# Nanobody design against a ribonuclease P protein

The target is the ribonuclease P protein component from Bryobacterales.

Target sequence: MAGFPKSARILQSKDFRKVYDGGVRFSGPFFAAFCLRDPAPNLAHVFAPPRVGFTVTKTMGCAVVRNRMKRRLREALRPRLALLGGGWEIVLNARSRILLAPFAEIEREVEKLFFKCNG

Starting nanobody, numbered sequentially rather than by an antibody scheme: EVQLQESGGGLVQAGGSLRLSCAASGSTEYIWRMGWYRQAPGKQREVVAVINRPGEINYVDSVKGRFTISRDNAKNTVYLQMNSLKPEDTAVYYCNVLTFYDGYSDEWGKGTLVTVSS

Co-folded model of the target and the binder:
């Protein structure tokens, strides 16, 4: 199964920093989100598909646990990414509660975030 | 893989109208953006109009008020209504889609010629 594509990811440290420094923070039970949208003209927004970065601090557990946390979050976002407006850059920091949460609850929290982004 | 079929080009007098159509087939569930570009002889290809999946639309300034982009999501088809055509609009018009399946990538139509005579 195709996963969350790399071209739709934020991967470089400078890009994470940009979103942390300039983005609006949203907090939820399964993740914190930092959301930045370039205020550039509408044409740039229409062209620039959304990008998402995923993080988990090392204090949350070993690599296996951290990767599982990221995977659950990515799976909730993947089918919804195409519906997000252009120009959004979003960093999601997963929280440990995501490990045992019913998947439908994770999906609902992602939908809440995207409704706020789409306006 | 997405395939694109353009139609609607032709010869028209200045002030006239044309409607371009572009039907997408194949893996269309991964389309995020559809649009029209054009290339006049001796010039670089330029964007004309785009619409993304959430419905955000934009146009190049030179066609605002004259051209209208629209789509039919059920048919995966994008349209360009071109009114008040000018000789400067003469170009090959290309349909373009941006897909995200294994990364973001562009797919291009073969192009349709629009000629506007004075």
């Amino acid at each position: 199964m195709a996963g969350f594509p790399k071209s739709a990811r934020i991967l470089q440290s400078k890009d994470f920093r940009k979103v942390y420094d300039g983005g609006v923070r949203f907090s939820g039970p399964f993740f914190a989100a930092f959301c930045l949208r370039d205020p550039a003209p509408n044409l740039a927004h229409v062209f620039a598909p959304p990008r998402v970065g995923f993080t988990v601090t090392k204090t949350m557990g070993c690599a296996v646990v951290r990767n599982r946390m990221k995977r659950r979050l990515r799976e909730a976002l993947r089918p919804r990414l195409a519906l997000l407006g252009g120009g959004w850059e979003i960093v999601l920091n997963a929280r440990s509660r995501i490990l045992l949460a019913p998947f439908a609850e994770i999906e609902r929290e992602v939908e809440k975030l995207f409704f706020k982004c789409n306006g | 893989e997405v395939q694109l079929q353009e139609s609607g080009g032709g010869l028209v007098q200045a002030g006239g109208s044309l409607r371009l159509s572009c039907a997408a087939s194949g893996s269309t569930e991964y389309i995020w953006r559809m649009g029209w570009y054009r290339q006049a002889p001796g010039k670089q290809r330029e964007v004309v109009a785009v619409i993304n999946r959430p419905g955000e639309i934009n146009y190049v300034d030179s066609v605002k008020g004259r051209f209208t982009i629209s789509r039919d999501n059920a048919k995966n088809t994008v349209y360009l209504q071109m009114n008040s055509l000018k000789p400067e609009d003469t170009a090959v018009y290309y349909c373009n889609v941006l897909t995200f399946y294994d990364g973001y990538s562009d797919e291009w139509g073969k192009g349709t010629l629009v000629t506007v005579s004075s």

Every structure and binding outcome described here comes from computation rather than experiment.

## Round 1

With Arg53→Ala and Asn58→Leu, both in CDR2, the predicted interface is about as good as that of the starting design, our first reference. Alanine keeps the arginine's contact with target Ala82. Leucine gives up a hydrogen bond to the backbone of target Asn42, stays against Leu43 and reaches Val46 and Phe47. The gains and losses may simply cancel, and neither mutation is kept.

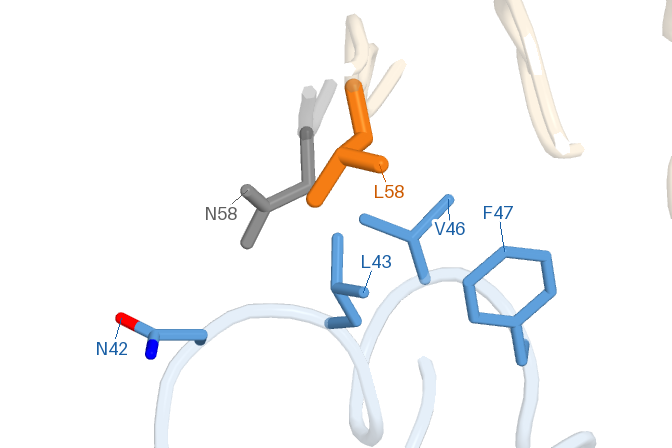
Asn58→Leu near target Asn42, Leu43, Val46 and Phe47, with the old side chain gray, the new one orange and target residues blue, as in all the close-ups. These views use one predicted model apiece and draw its polar contacts as dashes; some don't hold up in repeat predictions, and the text doesn't count them.

## Round 2

Arg33→Leu in CDR1, with Gly103→Ile and Tyr104→Gly in CDR3, makes predicted affinity far worse. No reliable binding pose emerges. In the reference, Arg33 hydrogen-bonds to the backbone of target Phe47, while Tyr104 lies against target Ser7, Ala8 and Pro49 and bonds to the Pro50 backbone. Losing both side chains could explain the result, as could added bulk at 103. All three mutations are dropped.

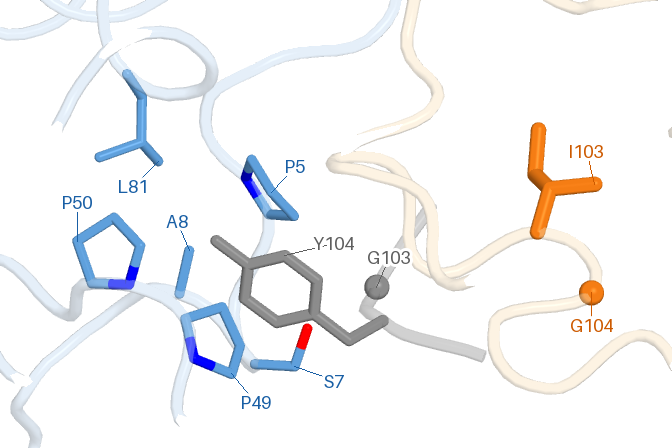
Tyr104→Gly and Gly103→Ile, laid onto the earlier design's pose, near target Pro5, Ser7, Ala8, Pro49, Pro50 and Leu81.

## Round 3

Carrying Tyr104→Trp, the binder is expected to attach more firmly. Tryptophan keeps the main-chain hydrogen bond to target Ser7 and the packing against Ser7, Ala8 and Pro49, and extends that packing to Pro50 and Leu81. The tyrosine's bond to the Pro50 backbone is absent in this model, so the likely benefit is that the larger indole fills this mostly nonpolar site better. This design becomes the reference.

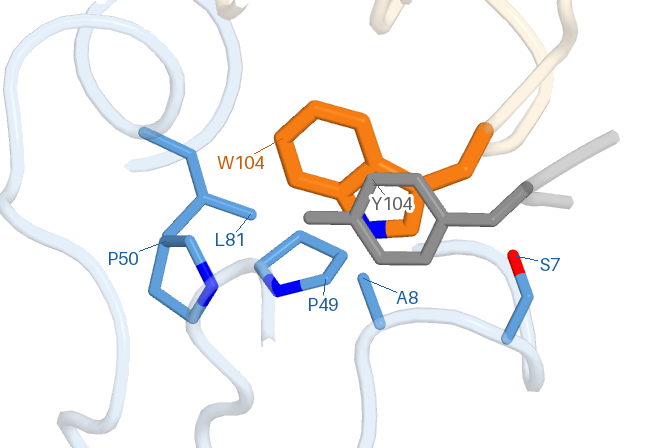
Tyr104→Trp among target Ser7, Ala8, Pro49, Pro50 and Leu81.

## Round 4

With Gly103→Glu and Trp104→Phe, the nanobody is predicted to be a much weaker binder than the reference. The model cannot place it with confidence. Phenylalanine is smaller than tryptophan and has no ring hydrogen-bond donor, while glutamate puts a charged side chain where glycine only grazed target Pro5 and Ser7. Either could be responsible, and the reference stands.

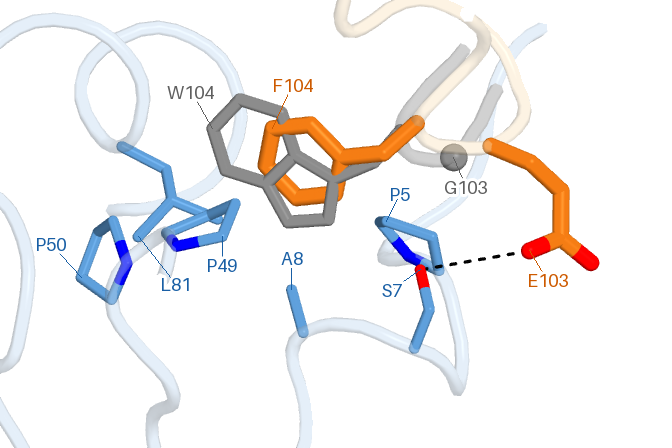
Trp104→Phe and Gly103→Glu near target Pro5, Ser7, Ala8, Pro49, Pro50 and Leu81.

## Round 5

Under Asn52→Gln, Asn58→Gln and Phe100→Tyr, the modelled interaction is more favorable. The pose shifts. In CDR3, Phe100 lay against target Pro5, Ala8 and Leu81; Tyr100 sits on Leu81 and Ala82 and hydrogen-bonds to the Arg78 backbone, a plausible use of its new hydroxyl.

In CDR2, Gln58 moves from target Ala44 and Phe47 to His45 and Val46, while Gln52 leaves Val46 and just brushes Gly85 and Gly86. The binder's Trp32 also gains a bond to the backbone of target Ala82. The credit cannot be divided, and all three mutations enter the reference.

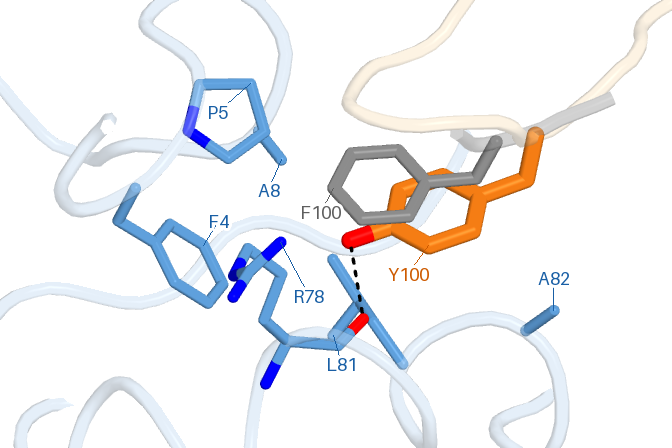
Phe100→Tyr with target Phe4, Pro5, Ala8, Arg78, Leu81 and Ala82.

## Round 6

For Arg53→Gln, Tyr59→Lys and Gly103→Ala, the predicted interface is far poorer than the reference's. All three positions make only glancing contact before and after: 53 near target Gly85, 59 near His45 and then Ala44, and 103 near Pro5 and Ser7. The binder's Trp32 does lose its bond to the backbone of target Ala82, but the contacts hardly explain so large a drop. None is kept.

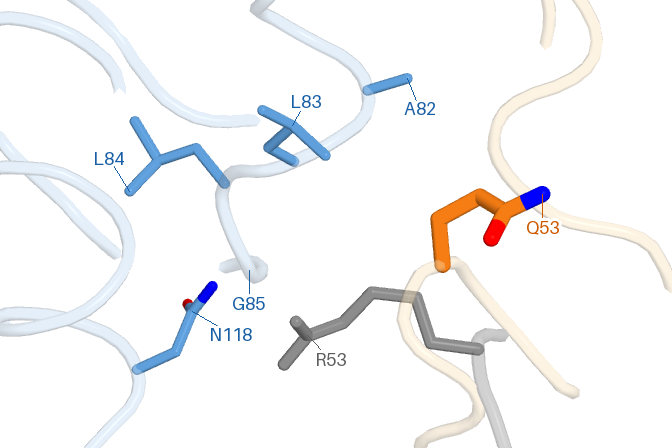
Arg53→Gln near target Ala82, Leu83, Leu84, Gly85 and Asn118.

## Round 7

Gly103→Ala with Trp104→Met sharply lowers predicted affinity. There is no dependable pose to inspect. The reference's Trp104, which now also bonds to the backbone of target Pro50, offers a broad, rigid face that a flexible methionine probably cannot replace. Alanine at 103 was also present in round 6, however, and may contribute. The reference is unchanged.

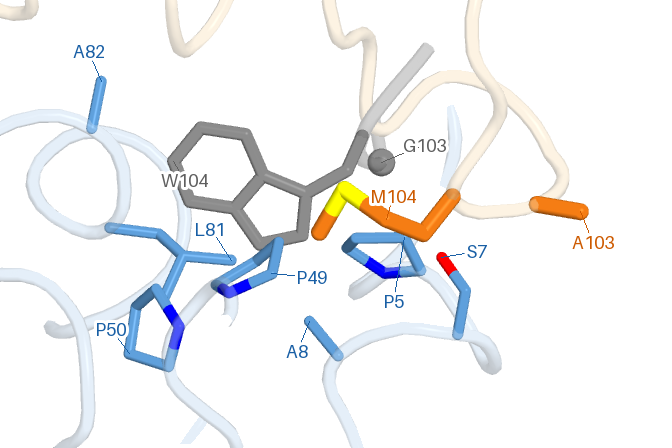
Trp104→Met and Gly103→Ala near target Pro5, Ser7, Ala8, Pro49, Pro50, Leu81 and Ala82.

## Round 8

Carrying Val50→Ile in CDR2 and Trp104→Leu, the binder is expected to attach far less firmly. Its placement is again uncertain. Isoleucine adds bulk where Val50 already meets target Val46, and leucine removes the ring that lay against target Pro49 and Pro50. Gly103 is intact this time, which strengthens the suspicion that hydrophobicity alone is not enough at 104. Both mutations are discarded.

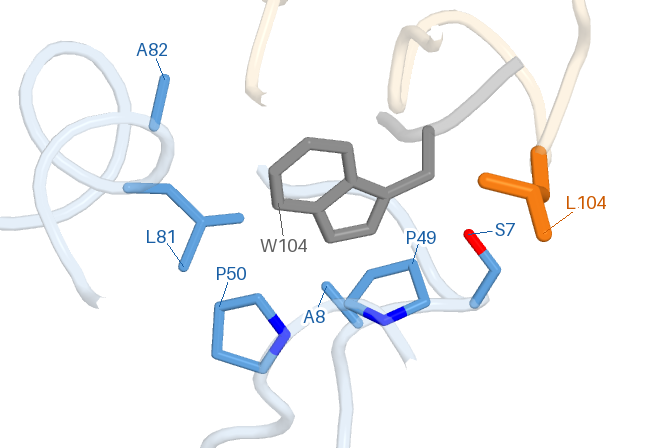
Trp104→Leu among target Ser7, Ala8, Pro49, Pro50, Leu81 and Ala82.

## Round 9

With Thr99→Leu in CDR3, predicted binding is about the same as the reference's. Neither side chain makes a consistent contact with the target, so the extra hydrophobic surface presumably has nothing to bury itself against. Thr99 stays.

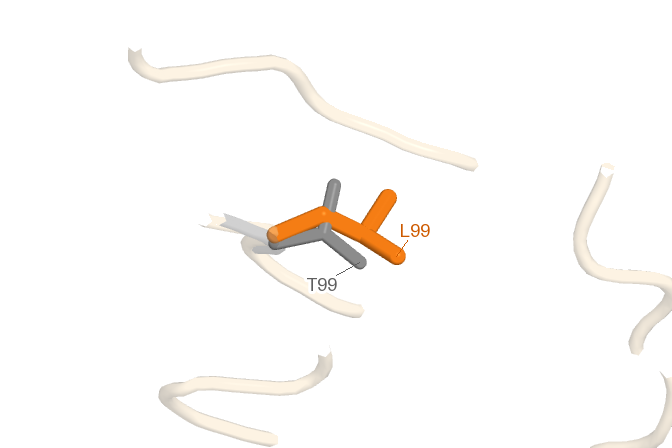
Thr99→Leu, with no target residue close enough to be drawn.

## Round 10

Under Tyr100→Arg and Trp104→Asp, the modelled interaction is strongly disfavored. The pose shifts, and Arg100 leaves the tyrosine's site on target Leu81 and Ala82 for the tryptophan's, lying against Ala8 and Pro49 and bonding to the Ser7 and Pro50 backbones. Asp104 reaches only target Ser7.

The binder's Trp32 loses its bonds to the backbones of target Ala82 and Leu84. New polar contacts, including some from CDR2, apparently cannot make up for these losses and the missing aromatic packing. The reference stands.

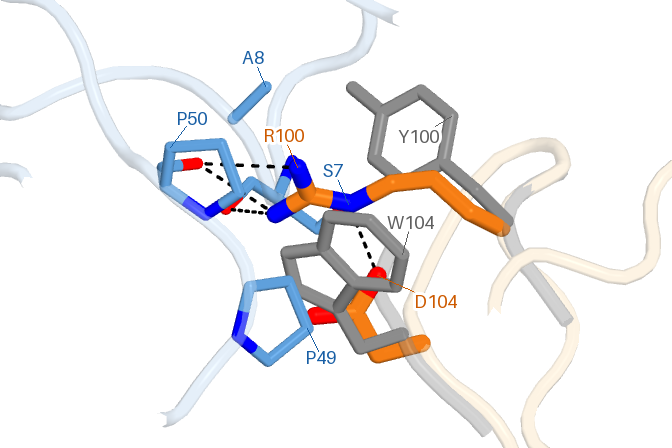
Tyr100→Arg and Trp104→Asp, with the old binder laid onto the new pose, near target Ser7, Ala8, Pro49 and Pro50.

## Round 11

For Tyr100→Val, the predicted interface is much worse than the reference's. Valine still touches target Leu81 and Ala82 but loses the hydrogen bond to the Arg78 backbone, and the binder's Trp104 stops packing against target Ser7. This single change suggests that tyrosine's reach and hydroxyl matter, and that it may help seat Trp104. Tyr100 is retained.

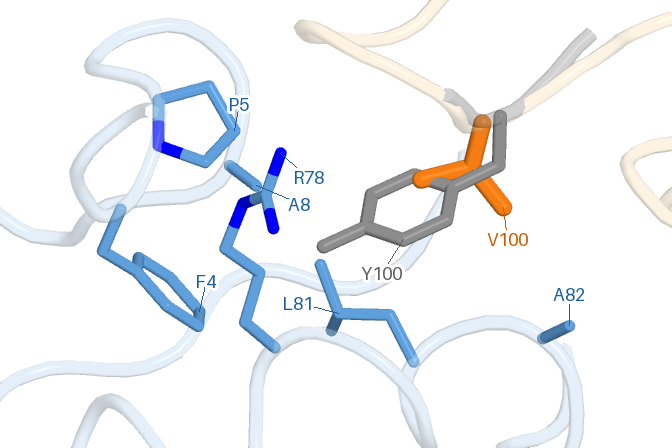
Tyr100→Val with target Phe4, Pro5, Ala8, Arg78, Leu81 and Ala82.

## Round 12

Tyr59→Phe in CDR2 and Leu98→Val in CDR3 improve predicted affinity. Both residues actually touch the target less: 59 loses its faint contact with target His45, and 98 draws back from target Pro49. Elsewhere in the binder, Gln52 gains a hydrogen bond to the backbone of target Leu84, and framework Val47 meets target Ala44. The smaller side chains may let the binder settle better, though neither is tested alone. Both join the reference.

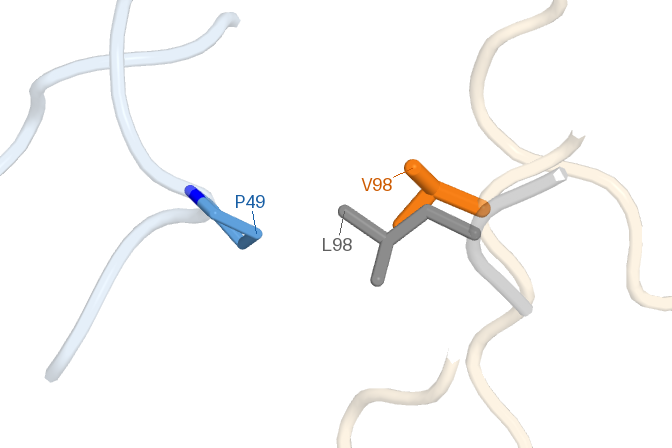
Leu98→Val beside target Pro49.

## Round 13

Carrying Arg33→Tyr, Val50→Leu and Tyr100→Trp, the binder is expected to hold on far less firmly. No convincing pose is found. The mutations replace the residues that bond to the backbones of target Phe47 and Arg78, and enlarge the one facing target Val46. Lost bonds and crowding are both plausible causes, and nothing is carried forward.

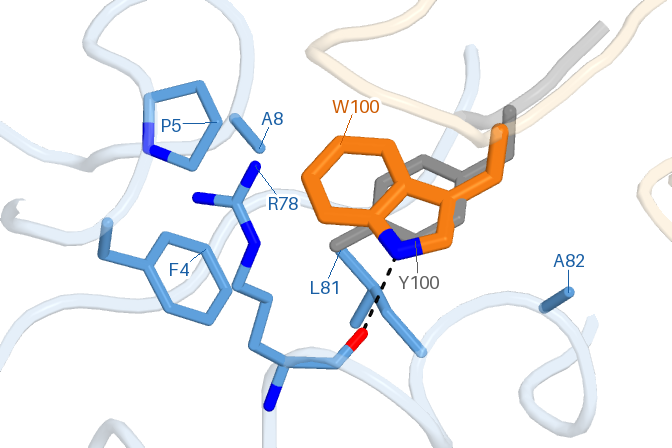
Tyr100→Trp with target Phe4, Pro5, Ala8, Arg78, Leu81 and Ala82.

## Round 14

With Arg53→Val, the nanobody is predicted to bind more weakly than the reference. By now Arg53 hydrogen-bonds to target Asn118 and the Leu83 backbone, whereas the short, nonpolar valine makes no lasting contact. A new salt bridge between binder Asp102 and target Arg78 does not compensate. Alanine may have been tolerated in round 1 because the arginine had not yet formed these bonds. Arg53 stays.

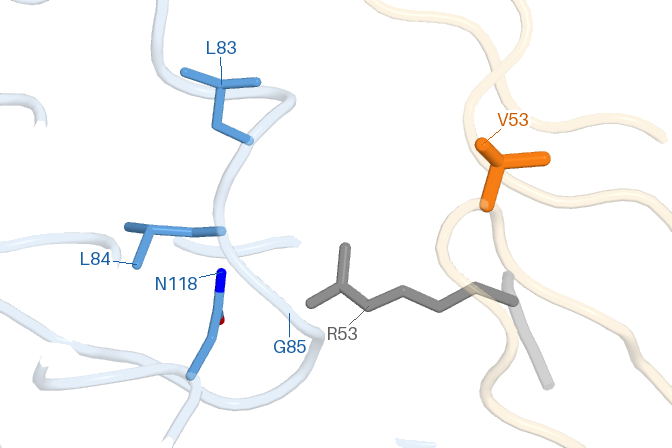
Arg53→Val near target Leu83, Leu84, Gly85 and Asn118.

## Round 15

Under Glu56→Tyr in CDR2 and Trp104→Ser, the modelled interaction is far less favorable. The pose cannot be trusted. Tyrosine lacks the charge for Glu56's salt bridge with target Arg37, and serine is too small to span the tryptophan's site from target Ser7 to Ala82. The two losses cannot be weighed separately, and both mutations are dropped.

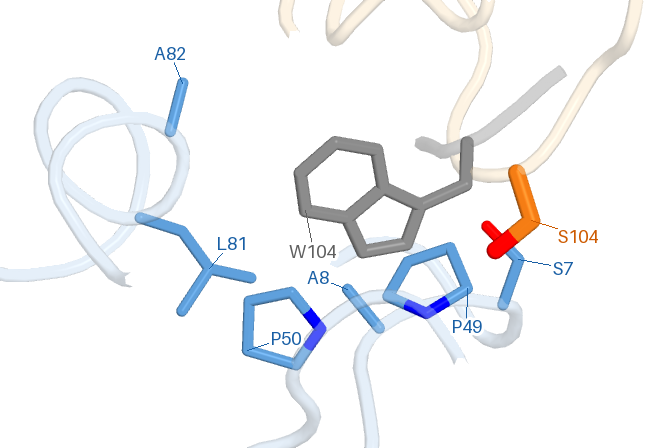
Trp104→Ser, laid onto the earlier design's pose, among target Ser7, Ala8, Pro49, Pro50, Leu81 and Ala82.

## Round 16

For Gln52→Lys, the predicted interface is worse than the reference's. The hydrogen bond to the backbone of target Leu84 disappears, and lysine only skims Ala82, Leu83 and Leu84. Binder Arg53 also loses its bond to target Leu83, and binder Glu56 its salt bridge with target Arg37. An extra positive charge may disturb this small polar network. Gln52 is kept.

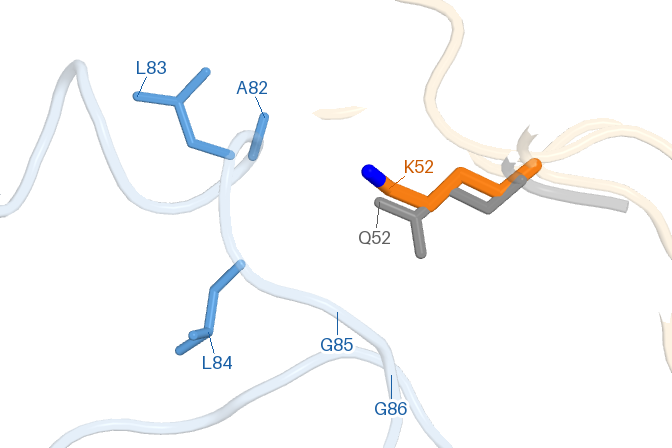
Gln52→Lys near target Ala82, Leu83, Leu84, Gly85 and Gly86.

## Round 17

Gln58→Asn, Tyr100→Phe and Trp104→Tyr greatly reduce predicted affinity. No reliable pose remains. Asparagine shortens a residue that lay against target Val46 and Phe47 and bonded to the Phe47 backbone; phenylalanine lacks the hydroxyl to bond with target Arg78; and tyrosine shrinks the ring at 104. These are all starting residues, which did support a pose originally, so their effect seems to depend on the other changes made since. The reference stands.

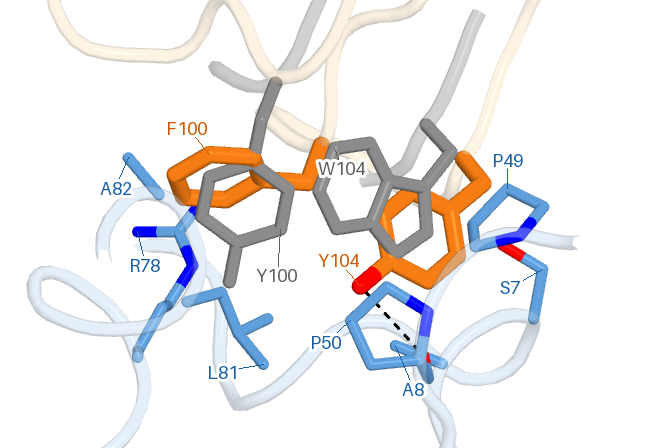
Trp104→Tyr and Tyr100→Phe with target Ser7, Ala8, Pro49, Pro50, Arg78, Leu81 and Ala82.

## The best design

The best design comes from round 12 and carries Asn52→Gln, Asn58→Gln, Tyr59→Phe, Leu98→Val, Phe100→Tyr and Tyr104→Trp. It is predicted to bind far better than the starting nanobody, with a confidently modelled interface.

Final sequence: EVQLQESGGGLVQAGGSLRLSCAASGSTEYIWRMGWYRQAPGKQREVVAVIQRPGEIQFVDSVKGRFTISRDNAKNTVYLQMNSLKPEDTAVYYCNVVTYYDGWSDEWGKGTLVTVSS

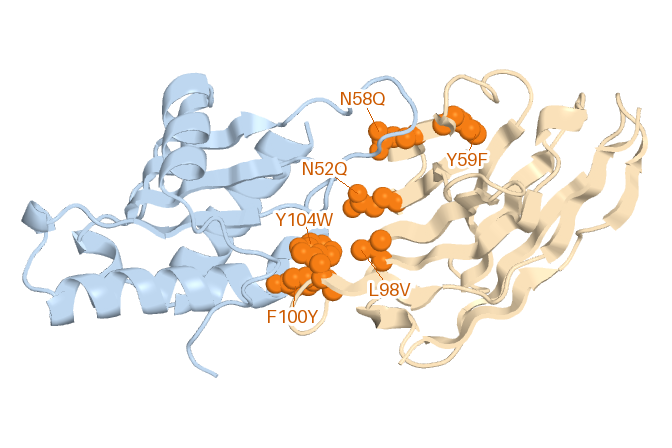
The whole final complex, with the target pale blue, the binder pale orange and the side chains that differ from the start as orange spheres.

## What this target wants from a binder

The predictions favor aromatic side chains that cover nonpolar surface while hydrogen-bonding to exposed target backbone. In CDR3, that means tryptophan at 104, between the target's Ser7–Ala8 and Pro49–Pro50 loops and helical Leu81–Ala82, and tyrosine at 100, reaching the Arg78 backbone. Trp32 in CDR1, though never mutated, plays a similar part against target Pro49, Pro50, Ala82 and Leu84 to Gly86.

Around these rings, the models favor long polar side chains: binder Gln52 and Arg53 for the backbones of target Leu84 and Leu83, with Arg53 also reaching Asn118. Less directly tested are binder Glu56, paired with target Arg37, and binder Arg33 and Gln58, which bond to the target's Phe47 backbone. The binder's valines at 47 and 50 supply compact packing against target Val46.

The predictions argue against valine at binder positions 100 or 53 and lysine at 52, while leucine at 99 adds nothing. They also suggest leaving Trp104, Gly103, Arg33 and Val50 alone: every variant replacing one of them fared far worse, although each carried other mutations too.